# Tuning a minibinder against GatE

The target was subunit E of glutamyl-tRNA(Gln) amidotransferase (GatE), from environmental samples, and the sequence may cover just one domain. The site was a largely helical surface near that sequence's N-terminus, with a hydrophobic patch flanked by polar and charged residues.

Target sequence: MKIKNSPNFVASILCSSITNLERKGLDAMLLKPEHIIESFELLASGKIPKESLEIIFESIMSGKSENVSIAMQSTDVSSMDEAELNRILDKIIQNNMDLVKERGEHAVVTLMGIAMKEVRGKASGKMVNDLLRKKVSEL

Starting 81-residue binder: SRRARLRERVRLAFRNVAAYLPAIIERMPEIGPRIARAYERAARLVERFSRRNGASADDPLAGLTEAELDEILRVLAGELP

Backbone model:
């Protein structure tokens, strides 16, 4: 799912997200305008999810990453396409079929822990939860 | 205090918008002008509230209430018309 940049969203990033990182002691001088623009372009094209934006900014503002490309590599924030996500979730369910048969939809709590480790911020928790619940209900 | 924290949040928000807005106007033309208008509206609110309180040019946010600071932050940060 692609996220459109809106004026409200962009303003909230500038006014709240960056400000919150500054209040933690991170250095906004390291976050250059070109870093901001590139990150919003990646978000608009669907290459990163919204949840990754602050992770990228934090990596740059802490001095760990010199630019967006390095921040993406070091934090592994690229979006996972839906087909790959579905394959991962199907595999997790198959590997834990005994739990699913025993607990039904209650198994999703345990499967979420496993799935979120596997996707590592490349998919939103809401999306993963929704897909897991759907897949379990279809068994 | 909460009021002191709000003043600092408003100061940082104005600074951050001012720092990045020229690039956003240049590279994101469908978005930049709307943020610029929000910035201008927030600045007018500061001027109006400062006049009521007799604030000096040294600290235009001094003396503003929590409600006034909240309103400025909402206008600047994401309640665009």
């Amino acid at each position: 799912m692609k996220i459109k940049n809106s004026p409200n969203f962009v303003a909230s990033i500038l006014c709240s997200s960056i400000t919150n990182l500054e209040r933690k002691g991170l250095d906004a001088m390291l976050l250059k305008p070109e870093h901001i623009i590139e990150s919003f372009e990646l978000l608009a094209s669907g290459k990163i999810p919204k949840e990754s934006l602050e992770i990228i900014f934090e990596s740059i503002m802490s001095g760990k990453s010199e630019n967006v490309s390095i921040a993406m590599q070091s934090t592994d924030v690229s979006s996972m396409d839906e087909a790959e996500l579905n394959r991962i979730l199907d595999k997790i369910i198959q590997n834990n079929m005994d739990l699913v048969k025993e607990r039904g939809e209650h198994a999703v709590v345990t499967l979420m822990g496993i799935a979120m480790k596997e996707v590592r911020g490349k998919a939103s928790g809401k999306m993963v939860n929704d897909l897991l619940r759907k897949k379990v209900s279809e068994l | 205090s909460r009021r002191a924290r709000l003043r600092e949040r408003v100061r940082l928000a104005f600074r951050n918008v001012a720092a990045y807005l020229p690039a956003i106007i240049e590279r994101m033309p469908e978005i930049g002008p709307r943020i610029a208008r929000a910035y201008e509206r927030a600045a007018r609110l500061v001027e109006r509230f400062s006049r009521r309180n007799g604030a000096s040019a040294d600290d235009p946010l001094a003396g503003l209430t929590e409600a006034e600071l909240d309103e400025i932050l909402r206008v600047l940060a994401g309640e665009l018309p």

All structures and binding outcomes here were computed, not measured. Each candidate was built on, and compared with, the best design so far, called the parent.

## A77K

Binder A77, in helix 3, only grazed target N8, A11, S12 and C15. Set against the parent, A77K showed superior predicted binding. The lysine packed against target S12 and C15 and hydrogen-bonded to S16, probably reaching surface that alanine could not. This candidate became the parent.

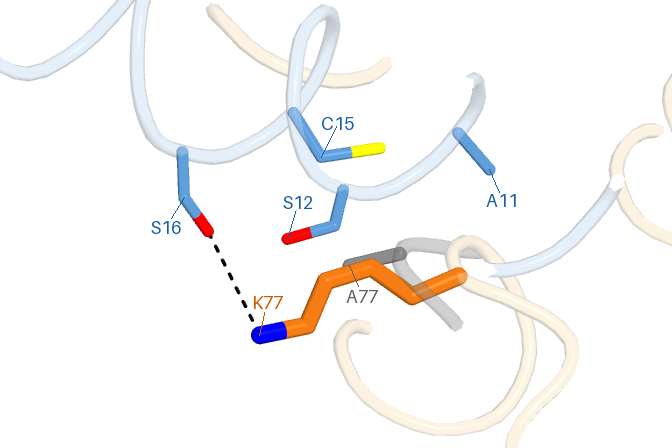
A77K near target A11, S12, C15 and S16, with the old side chain gray, the new one orange and target residues blue. Here and below, any dashes link polar atoms that lie close in one sampled model; the text follows the consensus of the predictions, so the two can differ.

## I24L

Binder I24, in helix 1, brushed target V10, L14 and I37. The predicted result for I24L was parity with the parent. Leucine rested on target V10, apparently an even trade between similar hydrophobes, and was not kept.

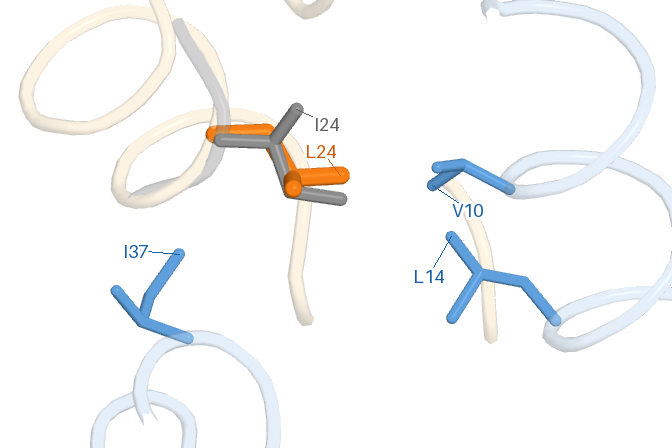
I24L beside target V10, L14 and I37.

## R5F

Binder R5, early in helix 1, sat near the like charge of target R23. Carrying R5F, the binder was essentially unchanged in predicted binding. Phenylalanine packed on target R23, but binder L12 lost target E22, perhaps offsetting any benefit. The parent stayed.

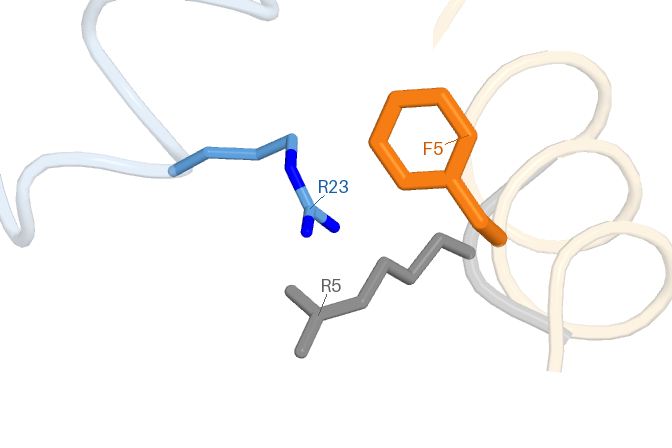
R5F beside target R23.

## V17D

Binder V17, midway along helix 1, packed against target L14. Predicted affinity decreased sharply following V17D. Aspartate hardly reached target L14 or C15, while binder L76 lost target C15 and binder K77 lost target S12. A carboxylate likely suited this greasy patch poorly.

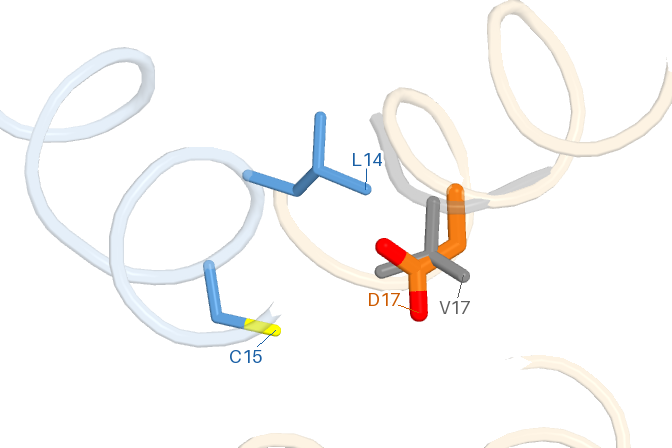
V17D near target L14 and C15.

## L12K

Binder L12, in helix 1, lay against target T19 and E22. With L12K, modelled binding deteriorated. Lysine kept target T19 but formed no salt bridge with E22, and binder R9 lost its hydrogen bond to target N20. Leucine's packing seemed more useful than a positive charge.

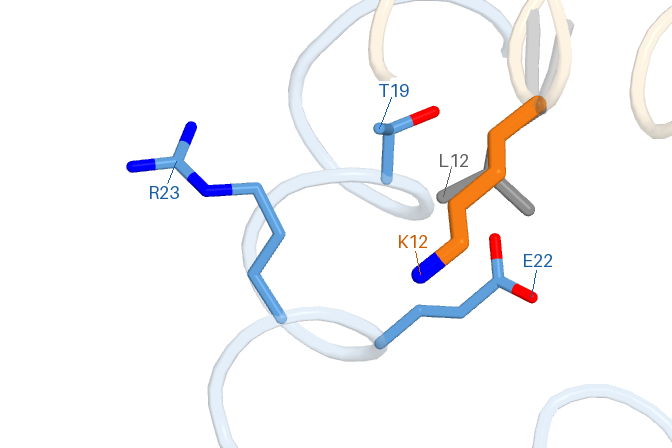
L12K near target T19, E22 and R23.

## Y20L

Binder Y20, in helix 1, packed against target L14, I18, P33 and I36 and hydrogen-bonded to the backbone of target A28 and L31. The Y20L candidate's predicted binding was far inferior to the parent's. Leucine gave up target I18 and the hydrogen bonds, and binder A23 lost target I37. The pocket probably needed tyrosine's reach and hydroxyl.

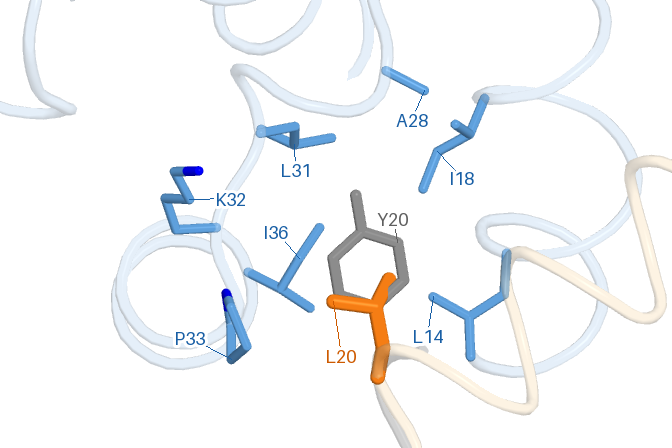
Y20L among target L14, I18, A28, L31, P33 and I36.

## R34S

Binder R34, in helix 2, rested on target P7. For R34S, the computed result was about level with the parent, which stayed. Serine still touched the proline, suggesting that arginine's length and charge were dispensable.

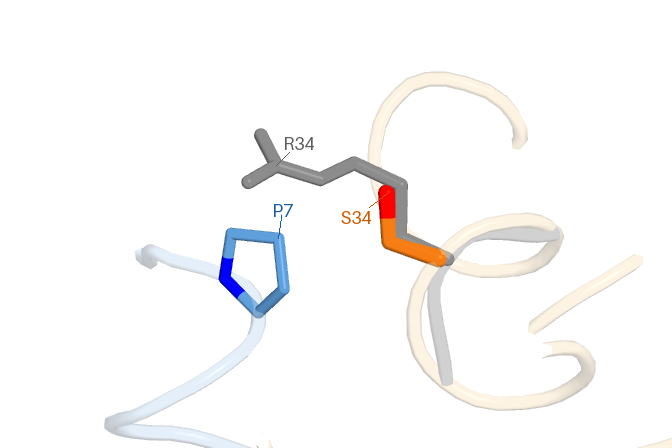
R34S beside target P7.

## R9N

Binder R9, in helix 1, hydrogen-bonded to target N20 and packed against target R23 despite their like charges. With R9N, the binder was about unchanged in predicted binding. Asparagine only skimmed target T19 and R23, so lost contacts may have balanced relief from repulsion. The change was not kept.

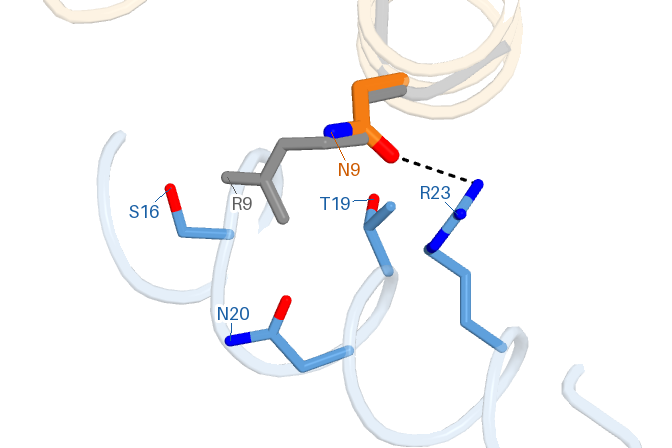
R9N near target S16, T19, N20 and R23.

## N16F, V17T and I24F

Along binder helix 1, N16 hydrogen-bonded to target E22, V17 packed on target L14, and I24 grazed the hydrophobic patch. Following N16F, V17T and I24F together, predicted affinity decreased steeply.

Binder F16 packed against target I18, T19 and A28, and binder F24 against target V10, L14, I36, I37 and F40. However, the hydrogen bond vanished, binder T17 scarcely reached target L14, and binder L12 and I35 lost target E22 and P7, respectively. The added aromatic packing apparently could not compensate, though no single change could be blamed.

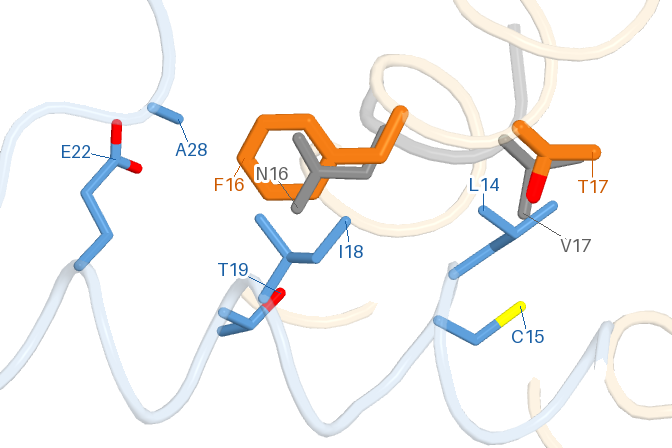
N16F and V17T near target L14, C15, I18, T19, E22 and A28.

## A23G

Binder A23, in helix 1, sat against target I37. The takeaway for A23G was that predicted binding deteriorated. Glycine barely met the isoleucine, so the missing methyl group, or glycine's weaker preference for helices, may have been responsible.

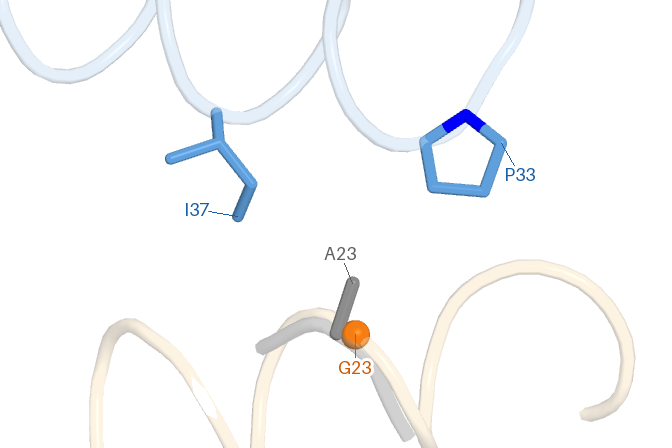
A23G near target P33 and I37.

## R5L, L12F and A23G

Binder R5 lay near target R23, binder L12 on target T19 and E22, and binder A23 on target I37. Combining R5L, L12F and A23G gave predicted binding inferior to the parent's.

Binder L5 and G23 made only glancing contact, and F12 retained just target T19. Binder I24 gained target I37 as binder M28 lost it. A23G had already hurt alone, leaving the other changes' effects uncertain.

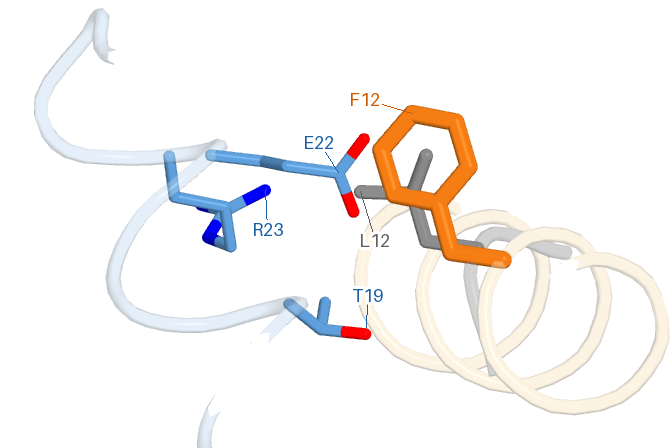
L12F near target T19, E22 and R23.

## A13R, N16H and I35F

In binder helix 1, A13 packed on target C15 and N16 hydrogen-bonded to target E22, while helix 2's I35 touched target P7 and V10. The result for A13R, N16H and I35F was a large predicted loss. The complex could not be modelled reliably, so contacts offered no explanation. Crowding by larger side chains was one possibility.

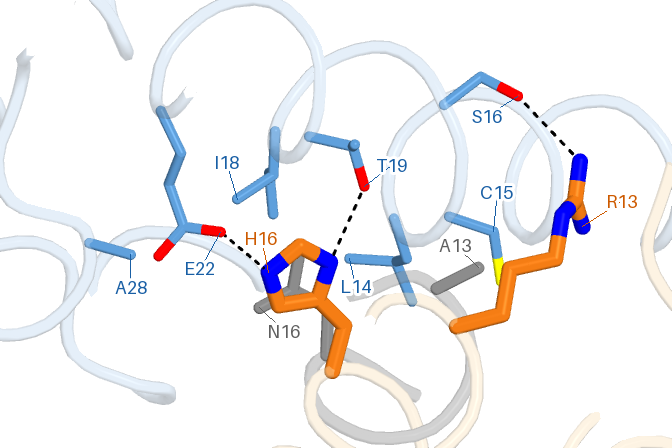
N16H and A13R near target L14, C15, T19 and E22.

## V17I, Y20L and K77R

Binder V17 touched target L14, binder Y20 filled its pocket, and binder K77 met target S12, C15 and S16. Carrying V17I, Y20L and K77R, the binder was severely impaired in predicted binding.

Binder I17 added target C15, but binder L20 kept only target P33 and I36, and binder R77 lacked the hydrogen bond to target S16. Binder R9, A23 and L76 also lost contacts. Given its earlier result, Y20L alone could have explained the drop.

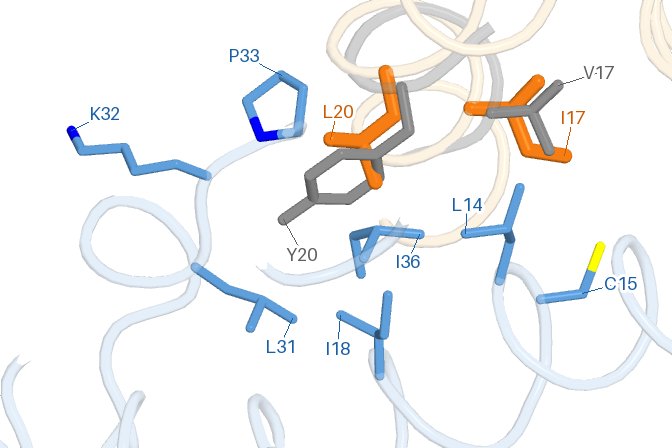
Y20L and V17I near target L14, C15, I18, L31, P33 and I36.

## R5D, R27H and R34A

Binder R5 faced target R23, and binder R34 touched target P7. Binder R27, late in helix 1, packed on target I37 and salt-bridged to target E41. Following R5D, R27H and R34A, predicted affinity increased.

Binder D5 formed a salt bridge with target R23, binder H27 kept target I37 without the E41 bridge, and binder A34 still touched target P7. Turning repulsion into attraction was a plausible reason, but no candidate isolated it. All three changes entered the new parent.

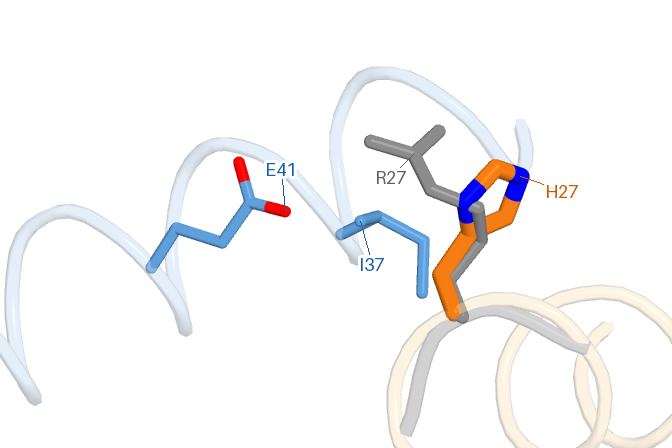
R27H beside target I37 and E41.

## L76F

Binder L76, in helix 3, packed against target C15. With L76F, modelled binding deteriorated badly. Phenylalanine kept that contact, but binder K77 lost its own with the cysteine. The ring may have crowded its neighbour, though the contacts hardly explained so large a drop.

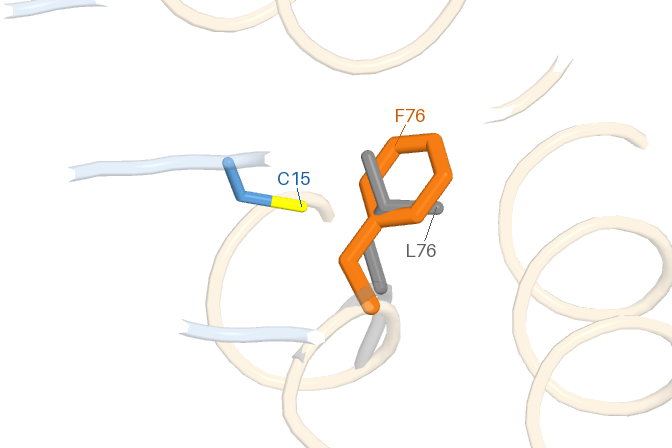
L76F beside target C15.

## D5R, H27R and K77A

Binder D5 paired with target R23, binder H27 touched target I37, and binder K77 packed on target S12 and C15. Against the parent, the reversions D5R, H27R and K77A gave inferior predicted binding.

Binder R27 regained its bridge to target E41, but binder R5 again faced a like charge and binder A77 touched only target C15. The bridge seemingly could not make up for the other losses.

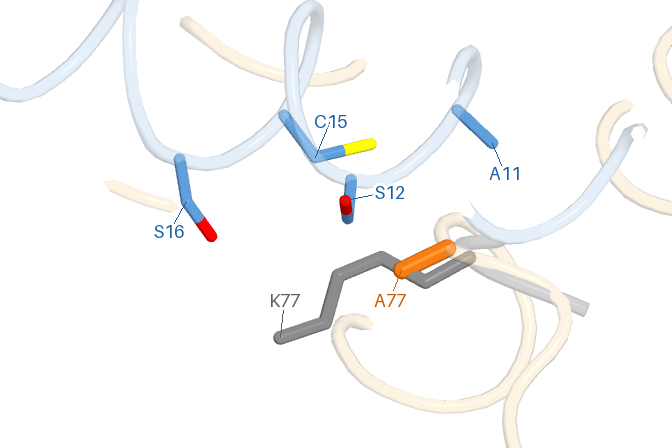
K77A near target A11, S12, C15 and S16.

## A13S, A34L and I35L

Binder A13 sat on target C15, binder A34 on target P7, and binder I35 on target P7 and V10. The result for A13S, A34L and I35L was a predicted loss relative to the parent.

Binder S13 added a hydrogen bond to target C15's backbone, binder L34 kept target P7, and binder L35 shifted to target A11. Elsewhere, binder I31 and G78 gained target N5 and N8, respectively, while binder Y20 lost target I18. Disturbed hydrophobic packing may have outweighed the gains.

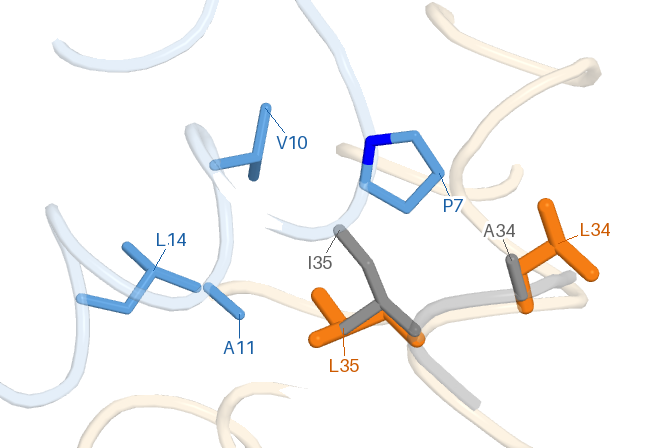
I35L and A34L near target P7, V10, A11 and L14.

## The best design

The best design carried R5D, R27H, R34A and A77K. Its predicted binding was far better than the starting binder's, with a confidently modelled interface.

Final sequence: SRRADLRERVRLAFRNVAAYLPAIIEHMPEIGPAIARAYERAARLVERFSRRNGASADDPLAGLTEAELDEILRVLKGELP

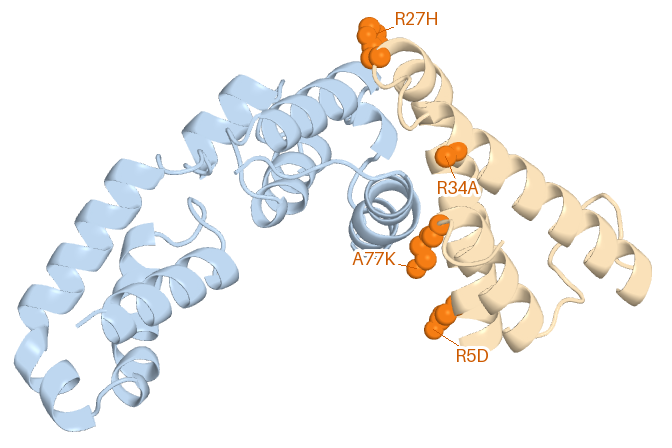
The final complex, with the target pale blue, the binder pale orange and side chains that differ from the start as orange spheres.

## What this target wants

The predictions favored a hydrophobic face on binder helix 1: tyrosine at 20 to fill the pocket and hydrogen-bond to the target backbone, valine at 17 against target L14, leucine at 12 against target T19 and E22, and alanine at 23 against target I37. In helix 3, they favored leucine at 76 and lysine at 77 around target C15.

An acid at binder position 5, facing target R23, also looked favorable, though it was tested only alongside other changes. The same caveat applied to keeping binder A13, N16 and I35. Binder positions 9 and 34 tolerated smaller polar residues, and 24 tolerated leucine.

The changes to avoid, by these predictions, were an acid at binder position 17, leucine at 20, lysine at 12, glycine at 23 and phenylalanine at 76.